The target is an acyltransferase from Bacteroidota.

Target sequence: MKYIKFFINTLIKIAYICFPYKRYIKVVRFFEFIKTSWIVNSFASVGLKPIFRYPLYIKGAESIKIGNNFYTGPGFRIEVWNTDKNEKNNIIIEIGNNVSFNFNCHIGAINKIMIKDNVMVGSNVLITDHSHGTNTGKETETPTWERPLFSKGHVIIEDNVWIGENVCILPNVTIGKNSIIGCNSVINKNIPPNVIAAGNPAKIIKELS

Starting minibinder: MKLVAMIIAAGYAAYTEEYDPPVEDYLELGDSLELIVSNMPGLSEEEREEILERIRRIKERLRAR

Predicted starting complex, target first:
């Protein structure tokens, strides 16, 4: 056993010299390009030069439109629920141009999520337009998993917004143009343009103009 | 396997057109793809050489830049 392990580890070291991680990752990026060229056909439309890193989790992509120069890091979940109830060709998630997501972001929609142009999103961000039930107290005798999906309003992220890591963007929220959302924030109200907002719940910290 | 090898060669051509690359990085990728195709099971010698030649032609175009 000891000599077999040593032999295997020696072969692995030789293989690494011939094919180091830096060459391996270039091959991985190439096959990610091939896979992306295939998977974009699941979407209603995707613009030029998309970059999807993997793993990627999609649902209801026929109701999703993405503009040019889209980027997402690994672990992206983009989902449209209740597609059986949606009209054909109805766009539920619309993403503009030059939008980027870092690692492990989640967008879940049943109603409407609109992300405009030049938006940069940090890692581990949730964007959702819905909840299980209305959260009004009228459903408290119904098990949570039996409550239907409900949206109290759209989510709109305007141009040139920067969203920090670990942010939650909740239903019925508009984030105004040029605004910055600090890390670890919960956005449950509209954010005006040209501000820095942060906290749980988020508050305006600074006006940028 | 022939289809997979054809996708590799066609994909390499498309991939090298998308950016203004450091040529050396794409030549290195090409070398790695040739190694993969050289060792793919289920290709005839004729099929293998056809695909390898496609990859080599792309590498020659990159060197000429």
């Amino acid at each position: 056993m000891k000599y077999i392990k040593f032999f295997i580890n020696t072969l692995i070291k030789i293989a690494y010299i011939c094919f180091p991680y830096k060459r391996y990752i270039k091959v991985v990026r190439f096959f990610e390009f091939i896979k992306t060229s295939w998977i974009v056909n699941s979407f209603a439309s995707v613009g030029l030069k998309p970059i999807f890193r993997y793993p990627l989790y999609i649902k209801g992509a026929e109701s999703i439109k993405i503009g040019n120069n889209f980027y997402t890091g690994p672990g992206f979940r983009i989902e449209v629920w209740n597609t059986d109830k949606n009209e054909k060709n109805n766009i539920i998630i619309e993403i503009g141009n030059n939008v980027s997501f870092n690692f492990n972001c989640h967008i879940g929609a049943i109603n409407k999520i609109m992300i405009k142009d030049n938006v940069m999103v940090g890692s581990n961000v949730l964007i959702t337009d819905h909840s299980h039930g209305t959260n009004t107290g009228k459903e408290t005798e119904t098990p949570t998993w039996e409550r239907p999906l409900f949206s109290k309003g759209h989510v709109i992220i305007e141009d040139n917004v920067w969203i920090g890591e670990n942010v939650c963007i909740l239903p019925n929220v508009t984030i105004g143009k040029n605004s910055i959302i600090g890390c670890n924030s919960v956005i449950n109200k509209n954010i005006p343009p040209n501000v820095i907002a942060a906290g749980n719940p988020a508050k305006i910290i600074k006006e940028l103009s | 396997m022939k289809l997979v090898a054809m996708i590799i060669a066609a994909g390499y051509a498309a991939y090298t057109e998308e950016y203004d690359p450091p040529v050396e990085d794409y030549l290195e990728l090409g070398d790695s793809l040739e190694l993969i195709v050289s060792n793919m099971p289920g290709l005839s010698e004729e099929e293998r050489e056809e695909i390898l030649e496609r990859i080599r032609r792309i590498k020659e175009r990159l060197r000429a830049r």

All structures and binding effects described here come from computation, not from experiment.

## Mutant 1

Problem: The starting binder has no reliably predicted placement on the target, so the contacts of its Asn39, in helix 2, are unknown. What does N39L do?

Solution: It ranks better and is carried forward. Leu39 makes no consistent target contact, so the benefit may be indirect, perhaps because leucine favors a helix more than asparagine does.

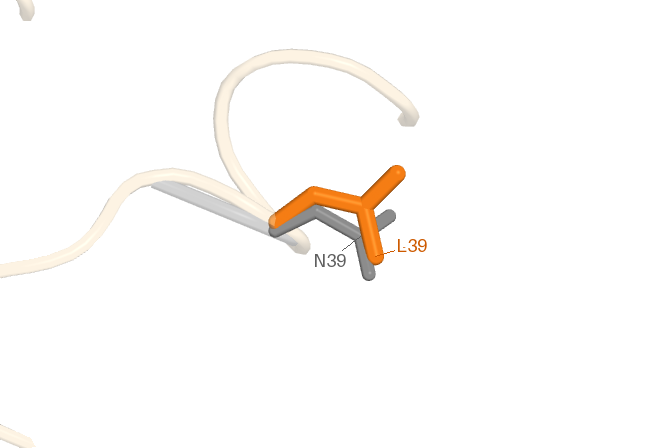
N39L is shown with the old side chain gray and the new one orange; target residues, blue in close-ups, are too distant to appear. Here and below, any dashes link polar atoms that lie close in one sampled model; the text counts only contacts that most of the models share.

## Mutant 2

Problem: Glu28, in binder helix 2, rests against target Arg23 and forms a salt bridge with Lys26. How does E28K compare with the best design so far?

Solution: It ranks worse and is dropped. The binder's placement becomes uncertain, probably because lysine brings a positive charge beside two positive target residues.

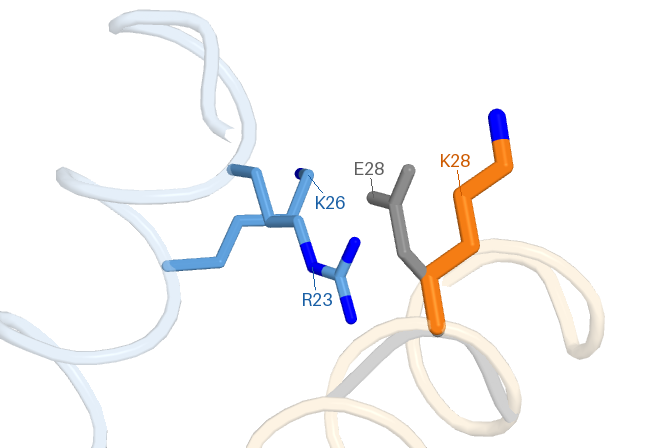
E28K is shown with target Arg23 and Lys26.

## Mutant 3

Problem: Binder Tyr12, in helix 1, contacts target Phe30. Tyr19, in a binder loop, contacts target Phe33 and Ile51 and hydrogen-bonds to the Pro50 backbone. What follows from Y12N with Y19F?

Solution: The pair ranks far worse and is discarded, with no dependable bound structure. Losing the ring at position 12, the hydroxyl at 19, or both could be responsible.

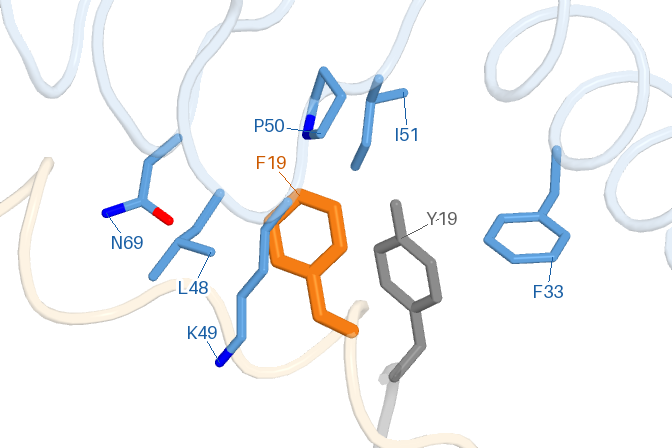
Y19F is overlaid on the earlier complex near target Phe33, Lys49, Pro50 and Ile51.

## Mutant 4

Problem: Neither the binder's loop residue Pro21 nor its helix 3 residue Glu53 consistently touches the target. How do P21Y and E53A fare together?

Solution: They rank far better, and both are kept. Tyr21 grazes target Ile51 and Arg53, while binder Ile7 gains contact with target Ile34, and binder Tyr19 with target Lys49. The binder may settle more closely overall, though neither swap can be credited alone.

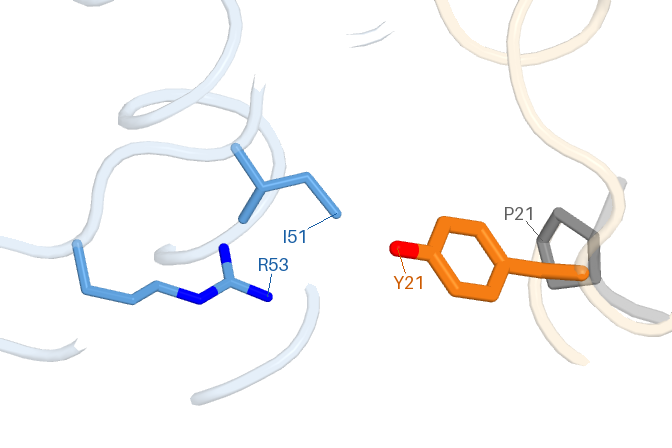
P21Y appears beside target Ile51 and Arg53.

## Mutant 5

Problem: Binder Glu18, in helix 1, touches target Lys49 and hydrogen-bonds to its backbone. Binder Leu33, in helix 2, lies against target Phe30 and Phe31. What do E18F and L33A do?

Solution: They are predicted to destabilize the complex greatly and are dropped. No clear binding arrangement emerges. Phenylalanine cannot supply that hydrogen bond, and alanine covers less hydrophobic surface; either loss could matter.

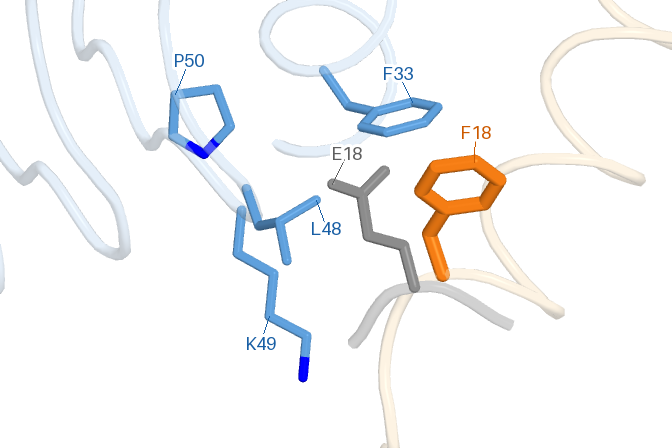
E18F is drawn with target Phe33, Leu48, Lys49 and Pro50.

## Mutant 6

Problem: In binder helix 2, Ser32 hydrogen-bonds to target Arg23, and Ile36 lightly brushes target Val27 and Phe31. What happens with S32H and I36N?

Solution: The mutant ranks far worse and is set aside. Its position on the target is unresolved. Histidine may be too bulky for the serine's place, and asparagine may suit its nonpolar neighbors poorly.

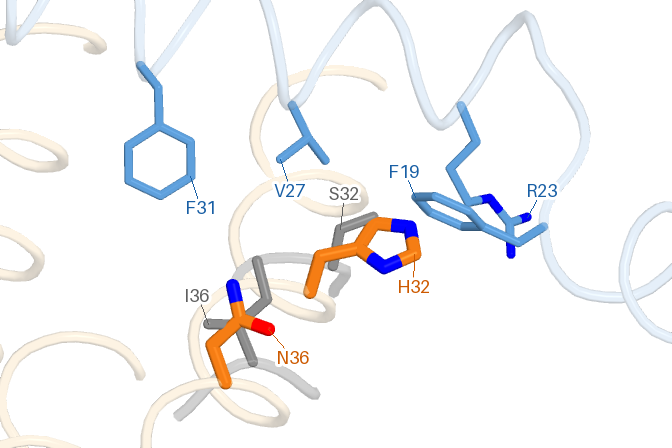
S32H and I36N appear with target Phe19, Arg23, Val27 and Phe31.

## Mutant 7

Problem: Val4 and Ala13, in binder helix 1, have no persistent target contacts. How does V4P with A13K rank?

Solution: It ranks better and becomes the best design so far. Neither new residue steadily touches the target, so contacts do not explain the gain.

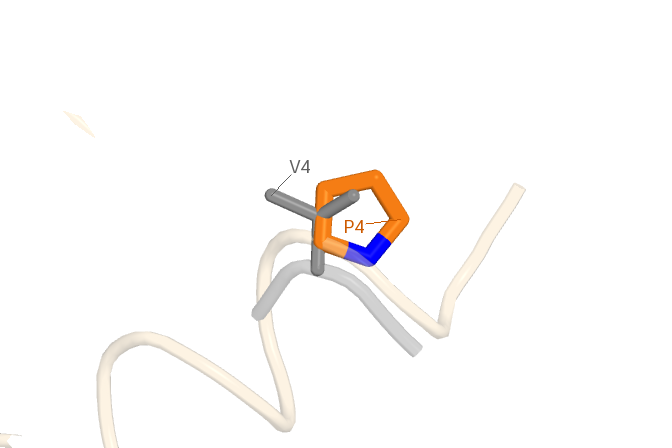
V4P is shown with no target residue near enough to draw.

## Mutant 8

Problem: Gly11, in binder helix 1, just reaches target Phe30, Phe33 and Ile34. Binder Tyr19 contacts target Phe33 and Lys49 and hydrogen-bonds to the Pro50 backbone. What comes of G11I with Y19F?

Solution: Strong destabilization of the complex is predicted, and neither swap stays. The binder cannot be placed reliably. Isoleucine may crowd a spot where glycine allows close approach, but its effect is not isolated.

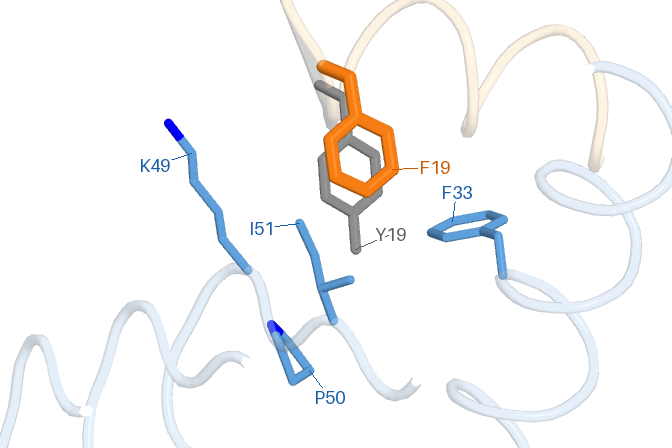
Y19F is shown among target Phe33, Lys49, Pro50 and Ile51.

## Mutant 9

Problem: In binder helix 1, Ala14 sits against target Phe33, and Glu18 hydrogen-bonds to the backbone of target Lys49. What is the effect of A14G with E18D?

Solution: The pair ranks far worse and is dropped, leaving the binding mode uncertain. Glycine removes a methyl group and may loosen the helix, while aspartate may be too short for the hydrogen bond.

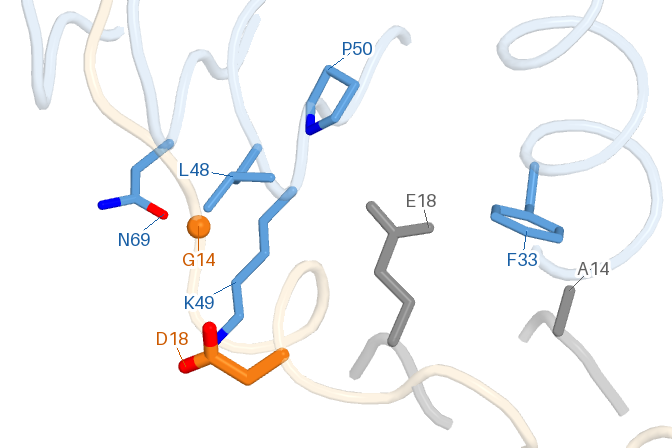
A14G and E18D are overlaid on the earlier complex near target Phe33 and Lys49.

## Mutant 10

Problem: In binder helix 2, Asp25 forms a salt bridge with target Lys26, and Leu33 meets target Phe30 and Phe31. How do D25E and L33A fare?

Solution: They rank far worse and are not kept. Glu25 touches target Lys26 without the salt bridge, and Ala33 has no lasting contact. Binder Glu18 gains contact with target Phe33, while binder Tyr19 loses target Lys49. Both L33A mutants rank poorly, which suggests the leucine matters, though each carries a second swap.

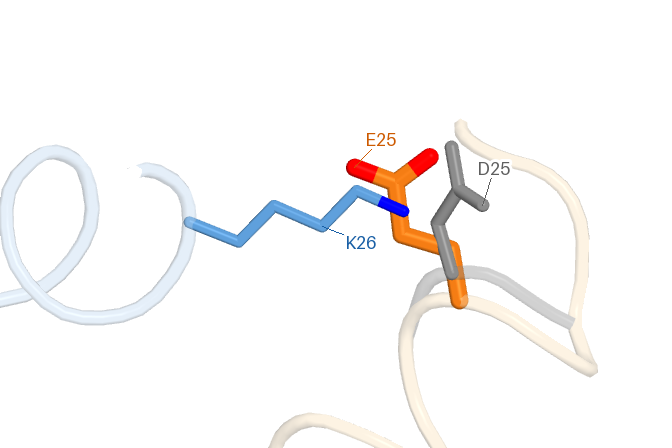
D25E appears beside target Lys26.

## Mutant 11

Problem: Binder Tyr12 leans on target Phe30 from helix 1. What does Y12V do?

Solution: It is predicted to destabilize the complex severely, so tyrosine stays. No trustworthy placement is found. Valine is hydrophobic but short, and like the earlier asparagine it probably cannot replace the ring's packing.

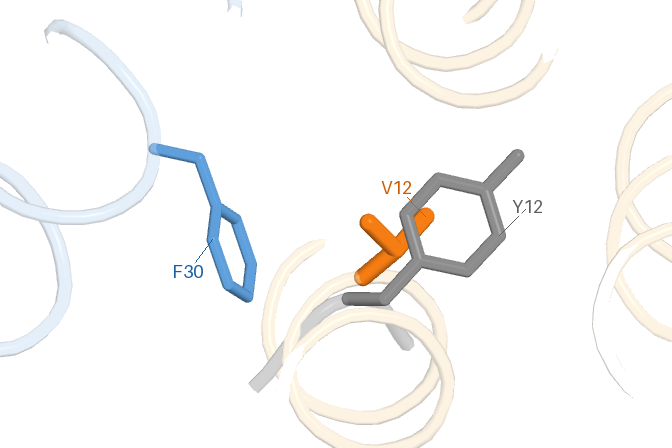
Y12V is drawn with target Phe30.

## Mutant 12

Problem: Binder Ser32 hydrogen-bonds to target Arg23. How does S32Q, a longer polar side chain, rank?

Solution: It ranks far worse, and serine is retained. Gln32 contacts target Phe19, Arg23 and Val27, and binder Glu28 gains a salt bridge with target Arg23, but the serine's hydrogen bond is gone. The added contacts apparently do not replace a small, well-placed hydroxyl.

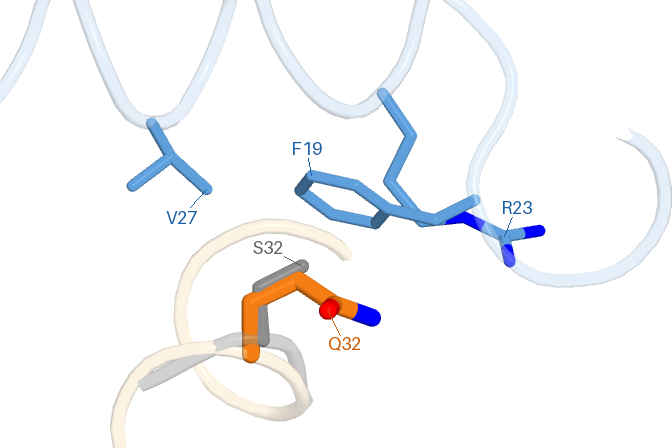
S32Q is shown with target Phe19, Arg23 and Val27.

## Mutant 13

Problem: Tyr15, in binder helix 1, nestles against target Phe30 and Phe33. What follows from Y15R?

Solution: The swap ranks far worse and is discarded, with no settled bound structure. Arginine probably packs less well against these rings, and it adds positive charge to a site already rich in it.

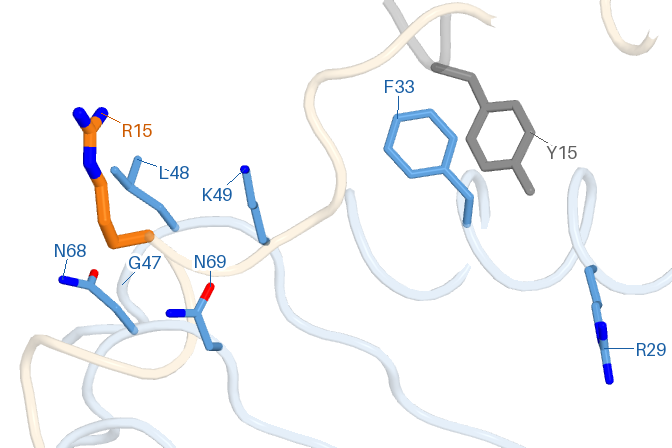
Y15R is overlaid on the earlier complex near target Arg29, Phe33 and Lys49.

## Mutant 14

Problem: Ile8, in binder helix 1, contacts target Phe31. What happens with I8D?

Solution: A large destabilization of the complex is predicted, so isoleucine remains. The binder's placement is again uncertain, plausibly because burying a charged carboxylate against a nonpolar ring is costly.

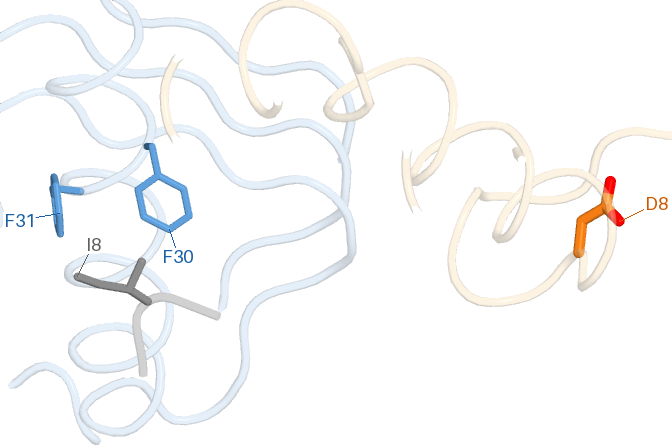
I8D is overlaid on the earlier complex beside target Phe30 and Phe31.

## Mutant 15

Problem: The binder's loop residue Tyr19 touches target Phe33 and Lys49 and hydrogen-bonds to the Pro50 backbone. How does Y19H fare?

Solution: It ranks worse and is dropped. His19 only grazes target Phe33, and binder Asp20 loses its salt bridge with target Lys49. The smaller, more polar ring seems to fill this space less well.

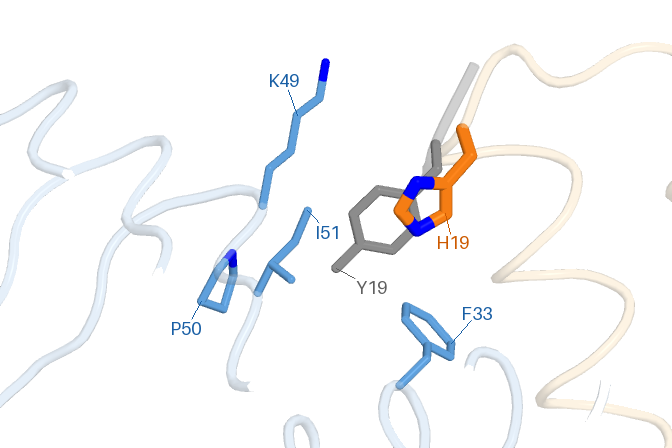
Y19H appears with target Phe33, Lys49, Pro50 and Ile51.

## Mutant 16

Problem: Binder Tyr19 has those same contacts, while Arg61, in binder helix 3, has no regular target partner. What do Y19F and R61K do together?

Solution: The mutant ranks about the same, and the best design so far stands. Phe19 lies against target Phe33 and Ile51 without the hydrogen bond. Binder Glu18 gains contact with target Phe33, binder Asp20 loses its salt bridge, and binder Lys61 makes no steady contact. The hydroxyl thus looks dispensable, which points toward Y12N and G11I as the likelier problems in mutants 3 and 8.

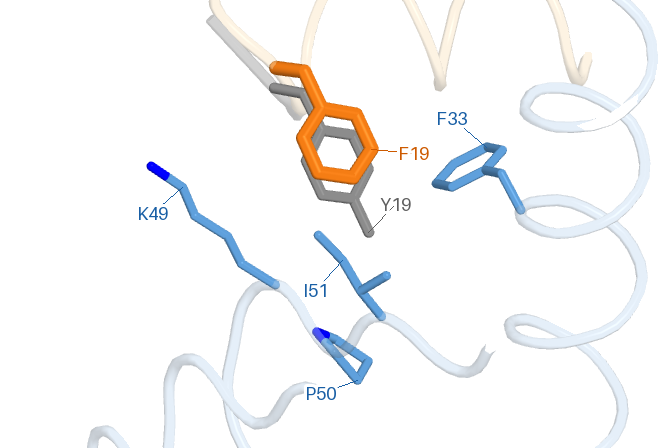
Y19F is drawn beside target Phe33, Lys49, Pro50 and Ile51.

## Mutant 17

Problem: In binder helix 2, Leu33 rests on target Phe30 and Phe31, and Ile36 skims target Val27 and Phe31. How does L33W with I36L rank?

Solution: It ranks far worse and is not adopted. No reliable complex is predicted. Tryptophan may overfill the leucine's space, although I36L could also contribute.

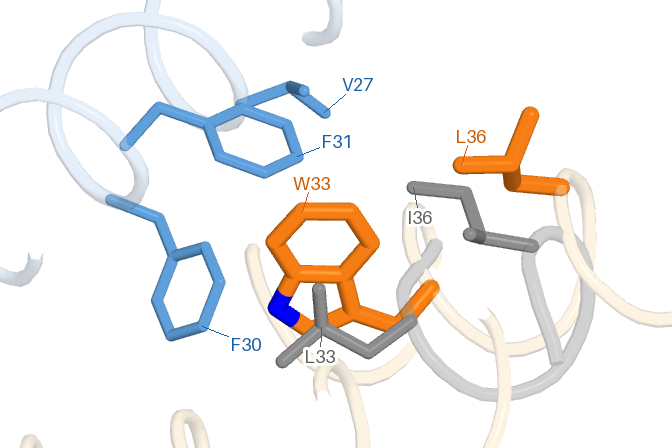
L33W and I36L are shown with target Val27, Phe30 and Phe31.

## What the predictions favor

The best design overall is mutant 7, which carries V4P, A13K, P21Y, N39L and E53A and ranks far better than the start.

Final sequence: MKLPAMIIAAGYKAYTEEYDYPVEDYLELGDSLELIVSLMPGLSEEEREEILARIRRIKERLRAR

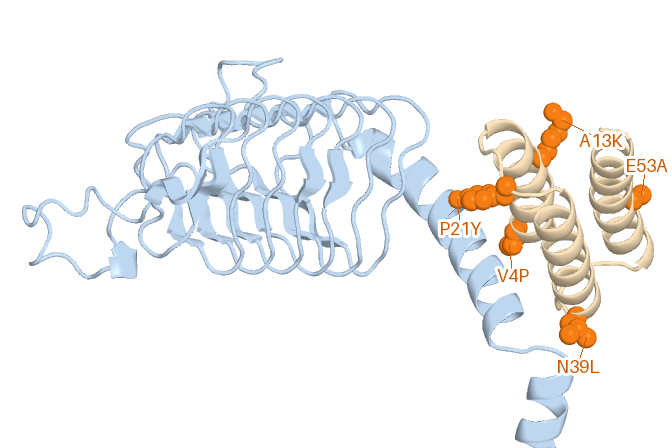
The final complex shows the target in pale blue, the binder in pale orange and the changed side chains as orange spheres.

The predictions favor a hydrophobic face over target Val27, Phe30, Phe31 and Phe33. In the confidently modelled final interface, the binder supplies aromatic Tyr12 and Tyr15, aliphatic Ile8, Leu29 and Leu33, and small Ala14. Binder position 19 suits tyrosine or, apparently, phenylalanine better than histidine, and position 11 probably needs to stay small.

Around this patch, acidic and small polar binder residues meet the target's positive charges. Asp25 and Glu28 pair with target Lys26, and Asp20 with target Lys49, whose backbone bonds to binder Glu18. Binder Ser32 hydrogen-bonds to target Arg23.

The predictions disfavor putting charge into the hydrophobic face, shrinking Tyr12, enlarging Ser32, reversing the charge of Glu28 and, less certainly, resizing Leu33. All the predicted gains come from swaps outside the binder's main contact positions.